The target is an HPt domain-containing protein from Planctomycetaceae.

Target sequence: MMNTNTTSNTGQWRLIDGDRILDMAMGDTEFLAELIELFMSTVPEQMCEIGLAIERKQAETLAITAHGFKGTVANYTREEPFRLLQTLEDDGKSNQLQDASISYAALENEMQELISELNMLMAQVCR

Starting minibinder sequence: SRREAWEGLEEEFESILASAPVELSDPDISDEARSALFAATRETKERARRLLERVREKLERLQ

Modelled complex:
């Protein structure tokens, strides 16, 4: 569920919660830049692990990996990337992987958009 | 809340630092790609370590 105290995804951003991200930084732009860079550095590995779990029909691994990555993504968005990871986690928990490849392809697209928005945010605040 | 967000980050960084090396068992990764993955993983852990120290300082200031 979205955090009602920091629900600020209003108009400028489709995906990121810009006010939440900036609030976490508390004016520490070096911390913010390092945090976003850490996140971006983990994305290829996390997406690969999820994709492999789907290809190998490893439902428990899919649930665990999607759950962990969902927690990381929640720092930046509760929109579609978060929801797709929730769907993938649930697919793994229920061992119903028949639609997982479709959700994964959608997640790939949404993750690219999330990365694009995070880069734009850094350009605005870190100049 | 801000405390909850920073506690979540602390847990995430700790998890990254405790994790086993990623993709040690992937059979189709070339030696070059495997080396690059290990280097990226080291950089990620170094960054997580710095961030963990920073977030612990922030949590202490909330007291």
């Amino acid at each position: 569920m979205m955090n009602t105290n920091t629900t600020s995804n209003t108009g400028q951003w489709r995906l990121i919660d810009g006010d939440r991200i900036l609030d976490m930084a508390m004016g520490d732009t070096e911390f913010l830049a390092e945090l976003i860079e850490l996140f971006m550095s983990t994305v290829p590995e996390q997406m690969c692990e999820i994709g492999l779990a789907i290809e190998r029909k490893q439902a428990e691994t899919l649930a665990i990996t999607a759950h962990g990555f969902k927690g990381t993504v929640a720092n930046y968005t509760r929109e579609e990337p978060f929801r797709l990871l929730q769907t993938l986690e649930d697919d793994g928990k229920s061992n119903q992987l028949q639609d997982a490849s479709i959700s994964y392809a959608a997640l790939e697209n949404e993750m690219q958009e999330l990365i694009s928005e995070l880069n734009m945010l850094m350009a605005q605040v870190c100049r | 809340s801000r405390r909850e967000a920073w506690e979540g980050l602390e847990e995430e960084f700790e998890s990254i630092l405790a994790s086993a090396p990623v993709e040690l068992s992937d059979p189709d990764i070339s030696d070059e790609a495997r080396s690059a993955l290990f280097a990226a993983t080291r950089e990620t852990k170094e960054r997580a370590r710095r961030l963990l120290e920073r977030v612990r300082e922030k949590l202490e200031r909330l007291q």

All structures and binding effects described here came from computation, and none was measured.

The first mutant carried I16M, in the binder's first helix, where Ile16 rested against target Leu38. Predicted binding stayed about level with that of the starting design, which remained the reference, meaning the best design so far. Met16 also reached Leu38, although binder Arg47 lost touch with target Glu37, and binder Arg50 with target Glu34. One hydrophobic side chain apparently stood in for another.

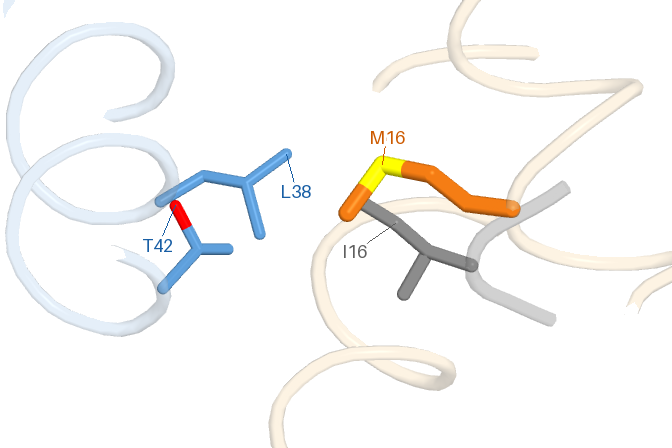
I16M beside target Leu38 and Thr42, with the old side chain in gray, the new one in orange and target residues in blue. These views use one predicted model apiece and draw its polar contacts as dashes; some don't hold up in repeat predictions, and the text doesn't count them.

R50I replaced an arginine in the second helix that formed a salt bridge with target Glu34. With it in place, the binder was predicted to roughly match the reference. Ile50 found no lasting partner, while small gains and losses occurred elsewhere. The bridge therefore seemed dispensable, perhaps because binder Arg47 also paired with that glutamate.

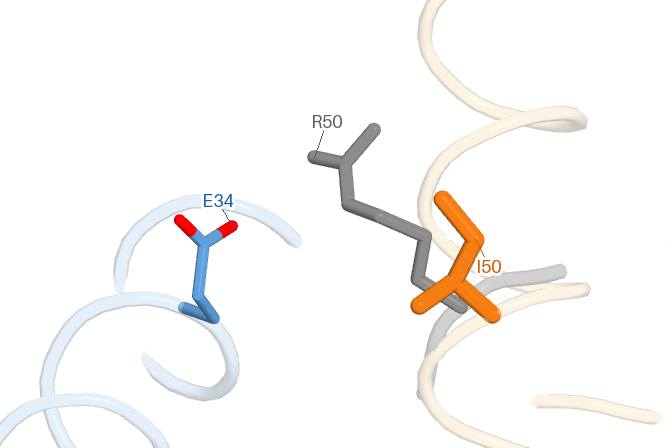
R50I, shown with target Glu34.

W6S changed a first-helix tryptophan that lay against target Met26 and donated a hydrogen bond to the backbone of target Met24. The reference was expected to be the better binder of the two. The mutant could not be placed reliably on the target, so its contacts were unknown. Serine was probably too small and polar for a site beside these methionines.

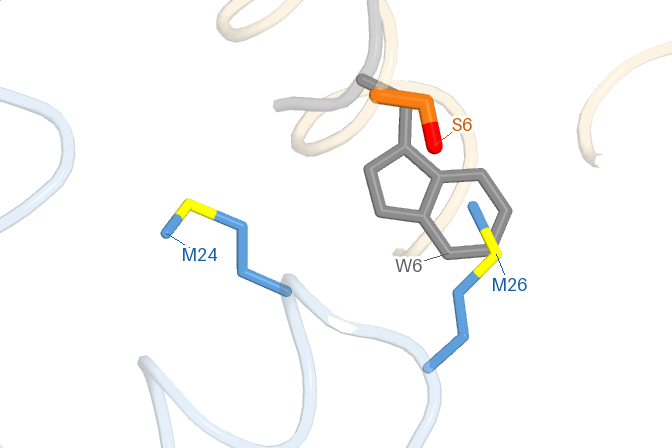
W6S, shown with target Met24 and Met26.

L9E/R47A altered both helices. Binder Leu9 had touched target Phe31 and Leu35, while binder Arg47 had paired with target Glu34 and leaned on Glu37 and Leu38. Predicted affinity fell sharply, and no trustworthy bound arrangement emerged. Burying a carboxylate among hydrophobic groups is costly, and removing a salt bridge can be too, but the two effects could not be separated.

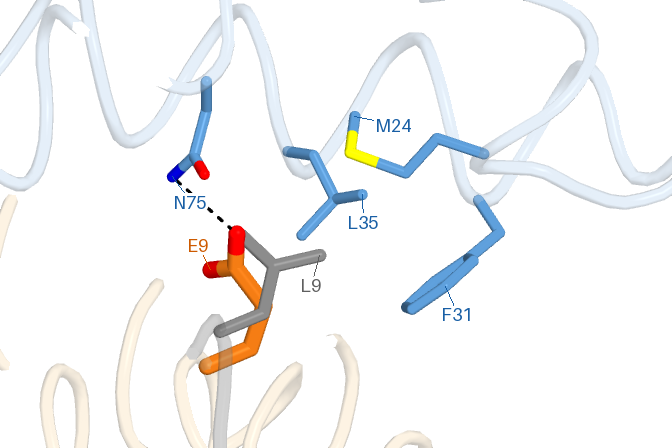
L9E, shown with target Met24, Phe31, Leu35 and Asn75.

R2P, at the start of the first helix, replaced an arginine that touched target Met26. The computed interaction was essentially unaffected. Pro2 made no persistent contact, and salt bridges were reshuffled elsewhere, with target Glu34 trading binder Arg47 and Arg50 for Arg54. Proline is usually tolerated in the first turn of a helix, which may explain why it cost so little.

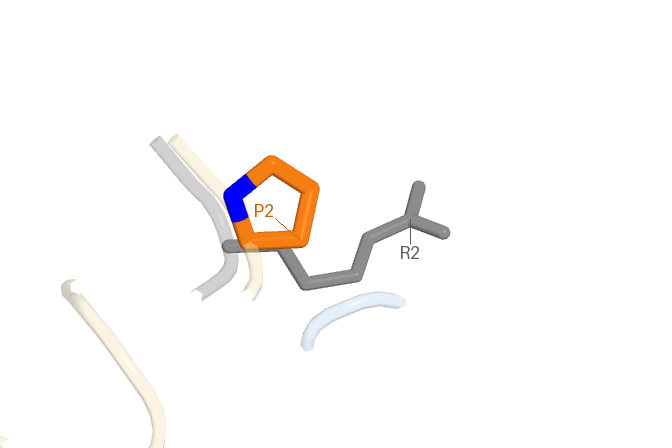
R2P, with the earlier binder superimposed on the new pose and no target residue near enough to draw.

R2K/I16G changed the first-helix residues that touched target Met26 and Leu38, respectively. The calculation suggested much poorer binding and gave no dependable pose. Lysine keeps the charge of arginine, whereas glycine removes a hydrophobic side chain and tends to destabilize a helix. That offered a plausible explanation, but neither replacement was tried alone.

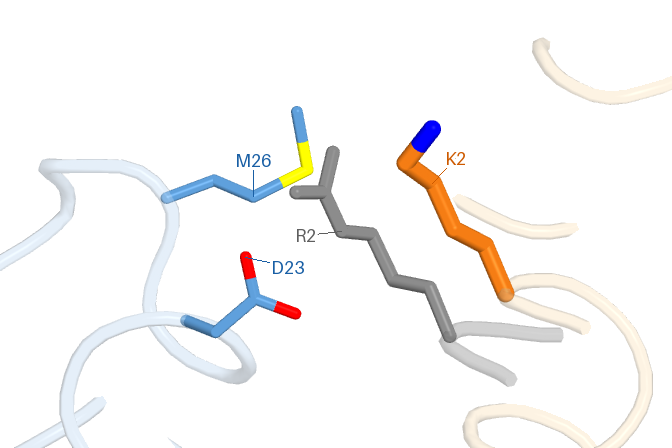
R2K, superimposed on the earlier design's pose, with target Asp23 and Met26.

T44M replaced a second-helix threonine that was hydrogen-bonded to target Ser41. For this mutant, modelled binding persisted more or less unchanged. Met44 lay against target Leu38 and Thr42 instead, so new nonpolar contact may have roughly repaid the lost hydrogen bond.

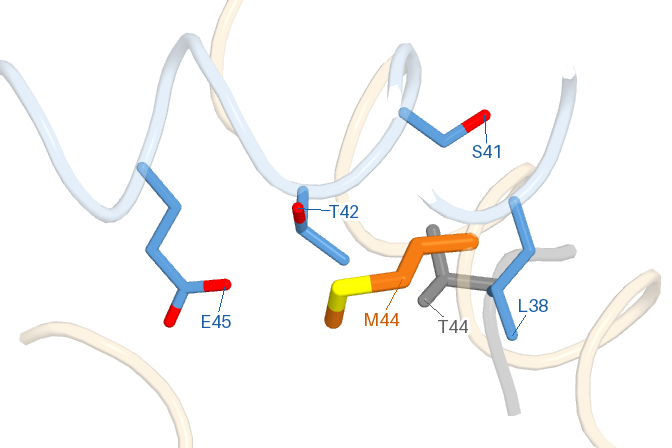
T44M, shown with target Leu38, Ser41, Thr42 and Glu45.

V22I enlarged a residue in the loop between the binder's helices, where Val22 touched target Glu45 and Glu49. In the prediction, the mutant appeared to equal the reference. Ile22 kept those neighbors and also reached target Cys48, but the extra carbon presumably buried too little surface to matter.

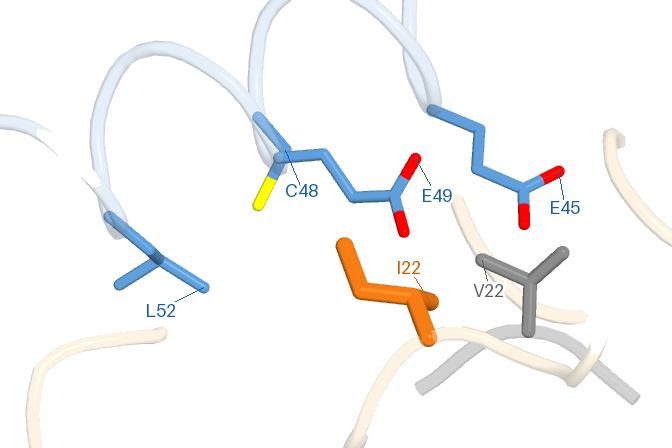
V22I, shown with target Glu45, Cys48, Glu49 and Leu52.

L51R changed a second-helix leucine seated among target Phe31, Glu34, Leu35 and Leu38. The reference, still the starting design, was predicted to bind better than this mutant. Arg51 formed a salt bridge with Glu34 and retained Leu38, but left Phe31 and Leu35, and the binder shifted on the target. The new ion pair apparently could not make up for the lost hydrophobic packing.

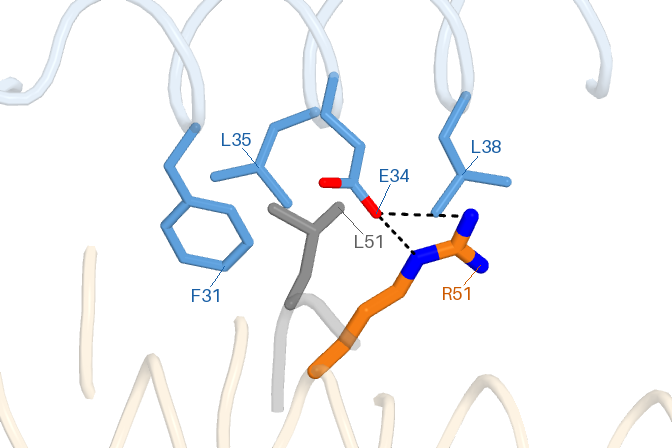
L51R, shown with target Phe31, Glu34, Leu35 and Leu38.

W6L returned to the tryptophan that touched target Met26 and hydrogen-bonded to the Met24 backbone. Predicted affinity rose, and this mutant became the reference. Leu6 only grazed target Met24, Met26 and Phe31, but binder Lys58 and Leu62 now met Met26, and binder Leu9 reached target Asn75. Other contacts disappeared, including the bridge from binder Arg47 to target Glu34, so the contacts did not fully explain the gain. Taken with W6S, the result suggested that this site suited a hydrophobic side chain less bulky than tryptophan.

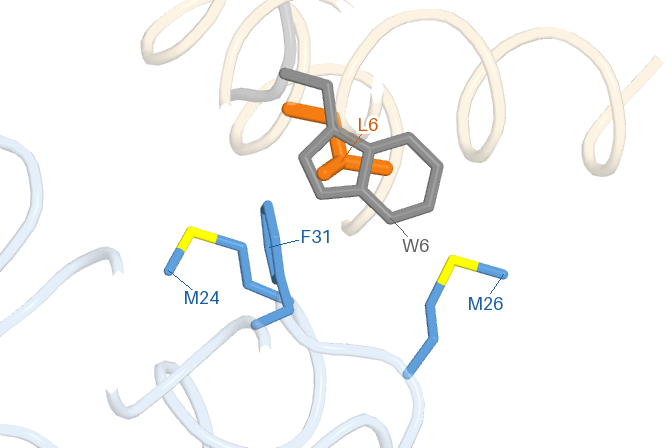
W6L, shown with target Met24, Met26 and Phe31.

E23R, added on top of W6L, reversed the charge of a loop residue that had no stable contact with the target. The modelled interaction was strongly favored, making W6L/E23R the reference. Arg23 formed a salt bridge with target Glu45 and lay along Cys48, Glu49 and Leu52, while the backbones of binder Val22 and Arg23 hydrogen-bonded to Glu49. This acidic stretch of target helix had probably repelled the glutamate. Arginine offered both a complementary charge and a long side chain for packing, which likely anchored the loop.

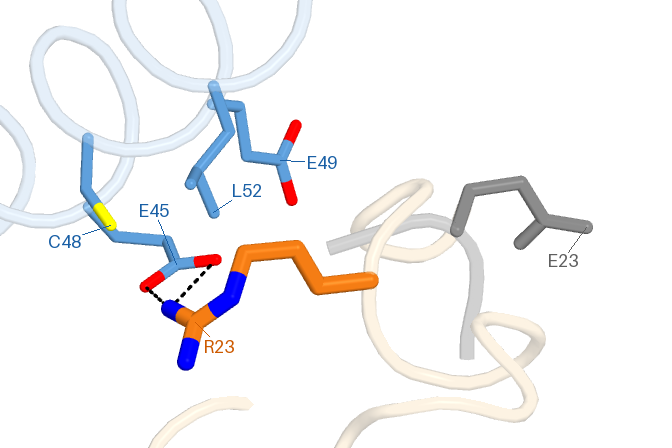
E23R, shown with target Glu45, Cys48, Glu49 and Leu52.

K58A shortened a lysine late in the second helix that paired with target Asp28 and touched Met26 and Phe31. The prediction pointed to little change in binding. Ala58 kept only the Met26 contact. The lost salt bridge may have been worth little because water competes well for charges at the edge of an interface.

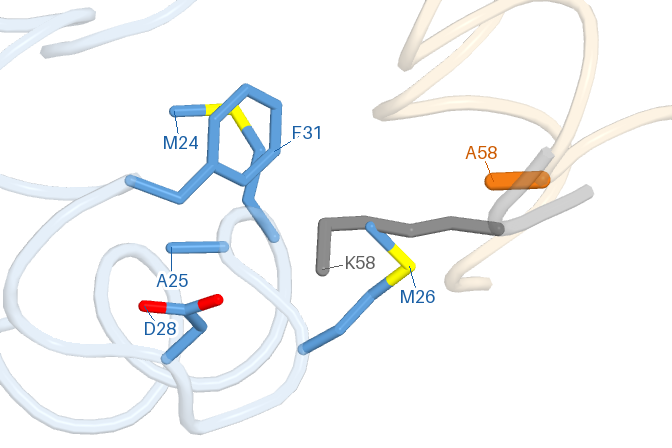
K58A, shown with target Met24, Ala25, Met26, Asp28 and Phe31.

E12Q/L51V made a replacement in each helix. Binder Glu12 had touched target Thr72 and hydrogen-bonded to Asn75, and binder Leu51 had contacted target Phe31, Glu34 and Leu38. Binding was predicted to remain about the same. Gln12 preserved the glutamate's contacts and added a hydrogen bond to the backbone of target Gly71, while Val51 exchanged Phe31 for target Leu35. Both replacements kept much of the original chemistry, though opposing effects could also have cancelled.

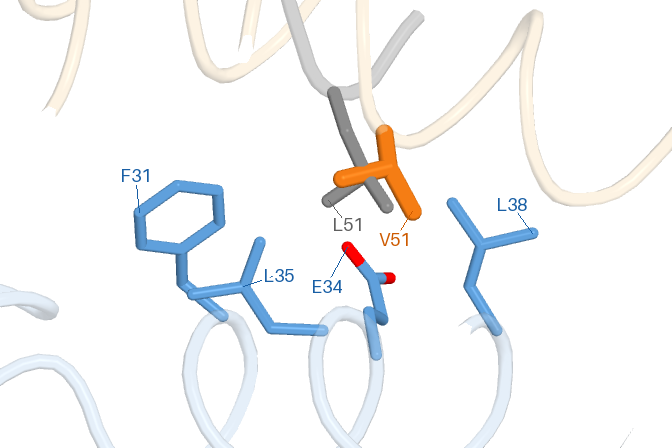
L51V, shown with target Phe31, Glu34, Leu35 and Leu38.

L51K put lysine in place of the same leucine, next to target Phe31, Glu34 and Leu38. With it, the binder was computed to fall far short of the reference. Lys51 touched Glu34 and Leu38 without forming a salt bridge, and both it and binder Leu9 lost Phe31. As with arginine, the likely problem was a charged group on a largely hydrophobic patch.

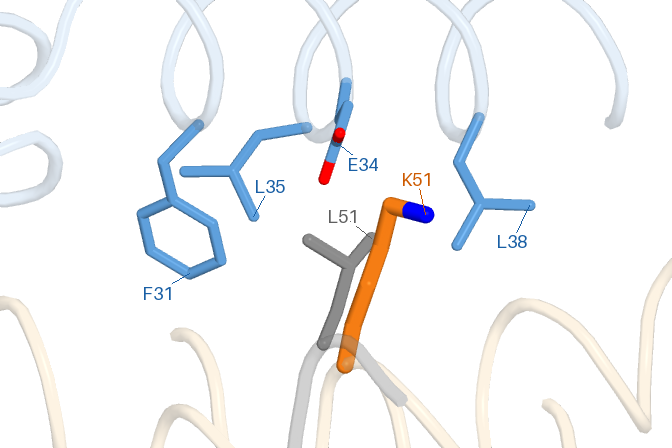
L51K, shown with target Phe31, Glu34, Leu35 and Leu38.

A48M lengthened a second-helix alanine that only brushed target Leu38. The mutant was expected to bind about as well as the reference. Met48 settled against Leu38, but binder Phe13 lost its own contact with that residue. The methionine may simply have taken over surface that was already covered.

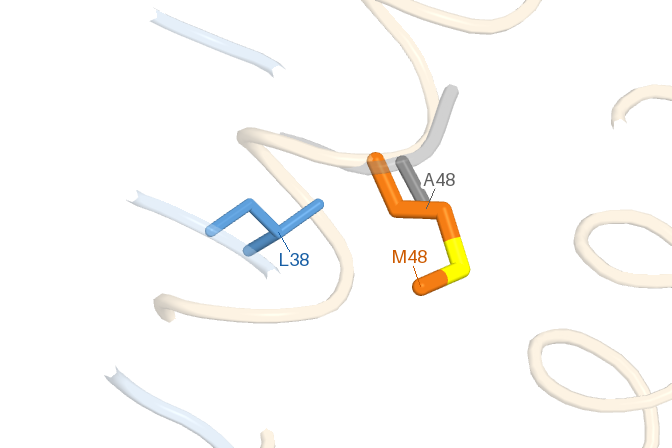
A48M, shown with target Leu38.

L37R replaced a second-helix leucine that rested on target Glu45. Computed affinity dropped. Despite the nearby acid, Arg37 made no sustained contact with the target, and the backbone of binder Val22 lost its hydrogen bond to target Glu49. Binder Arg23 already paired with Glu45 in the reference, so another positive charge may have disturbed the loop while sacrificing the leucine's packing.

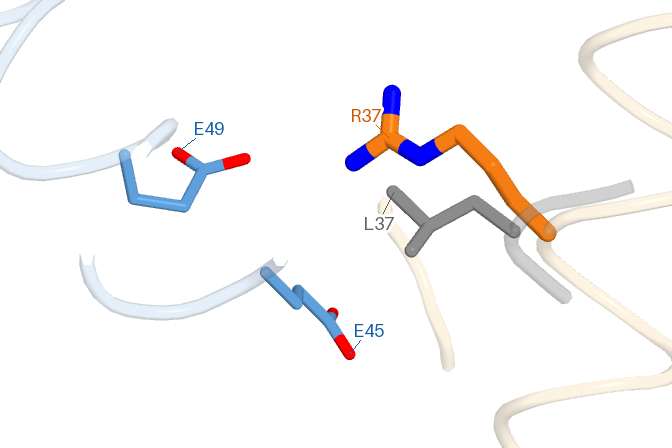
L37R, shown with target Glu45 and Glu49.

L6M exchanged the first-helix leucine that lightly touched target Met24 and Met26. The predicted interaction was neither clearly favored nor disfavored. Met6 reached target Phe31, while binder Ala5 and Leu9 lost contact with Met24. This fitted the idea that a medium-sized hydrophobic residue sufficed here, whatever its exact shape.

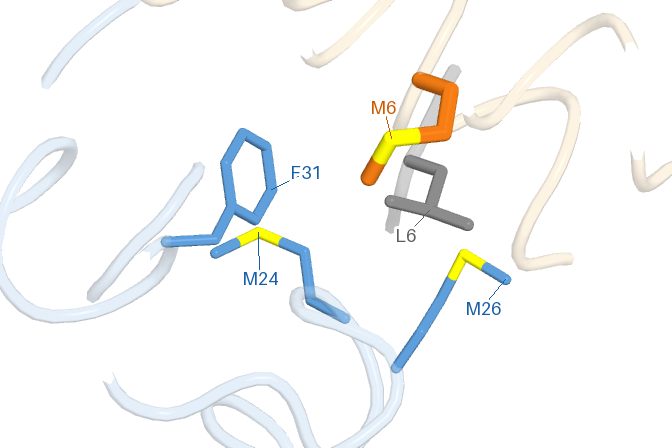
L6M, shown with target Met24, Met26 and Phe31.

T44I/L51M changed two second-helix positions in the W6L/E23R reference. There, binder Thr44 only skimmed target Leu38 and Thr42, and binder Leu51 touched target Phe31, Glu34 and Leu38. The calculation suggested better binding, and both replacements were kept. Ile44 packed against target Leu38, Ser41 and Thr42, Met51 against target Phe31, Glu34 and Leu35, and binder Glu12 gained a hydrogen bond to target Tyr76. Together the new side chains probably covered this target helix more fully, but neither could be credited alone.

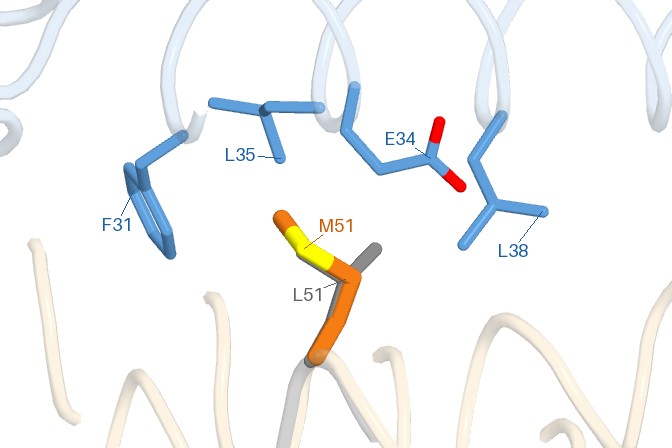
L51M, shown with target Phe31, Glu34, Leu35 and Leu38.

The best design overall was W6L/E23R/T44I/L51M. It was predicted to bind far better than the starting design, and its interface was modelled with confidence.

Final sequence: SRREALEGLEEEFESILASAPVRLSDPDISDEARSALFAATREIKERARRMLERVREKLERLQ

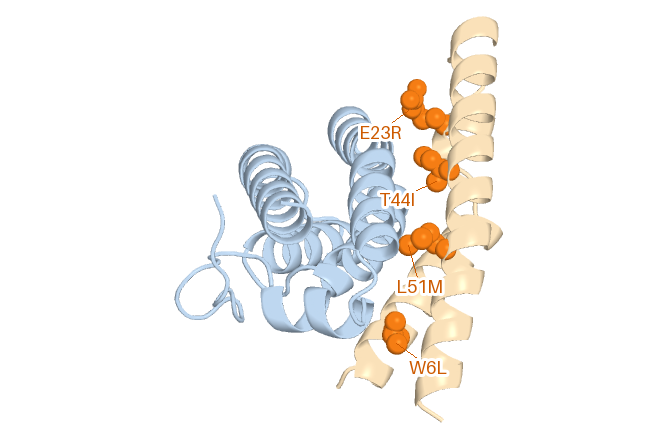
The whole final complex, with the target in pale blue, the binder in pale orange and the side chains that differ from the start as orange spheres.

Taken together, the predictions favored a binder that covered the target's hydrophobic patch around Met24, Phe31, Leu35 and Leu38 with nonpolar side chains. Binder Leu9, Phe13 and position 51 lay at its center, and methionine at 51 combined with isoleucine at 44 did best. Position 6 preferred leucine or methionine to either tryptophan or serine. The other main anchor was electrostatic, an arginine at loop position 23 facing target Glu45 and Glu49, with binder Leu37 alongside. A polar residue at position 12 supplied a hydrogen bond to target Asn75.

The predictions were more forgiving at binder positions 2, 50 and 58, and extra bulk at 22 or 48 brought no clear gain. They disfavored a positive charge at 51 or 37, even with a target glutamate close by, and a small polar residue at 6. The pairs L9E/R47A and R2K/I16G were also best avoided, which suggested caution about burying an acid or putting glycine within a helix.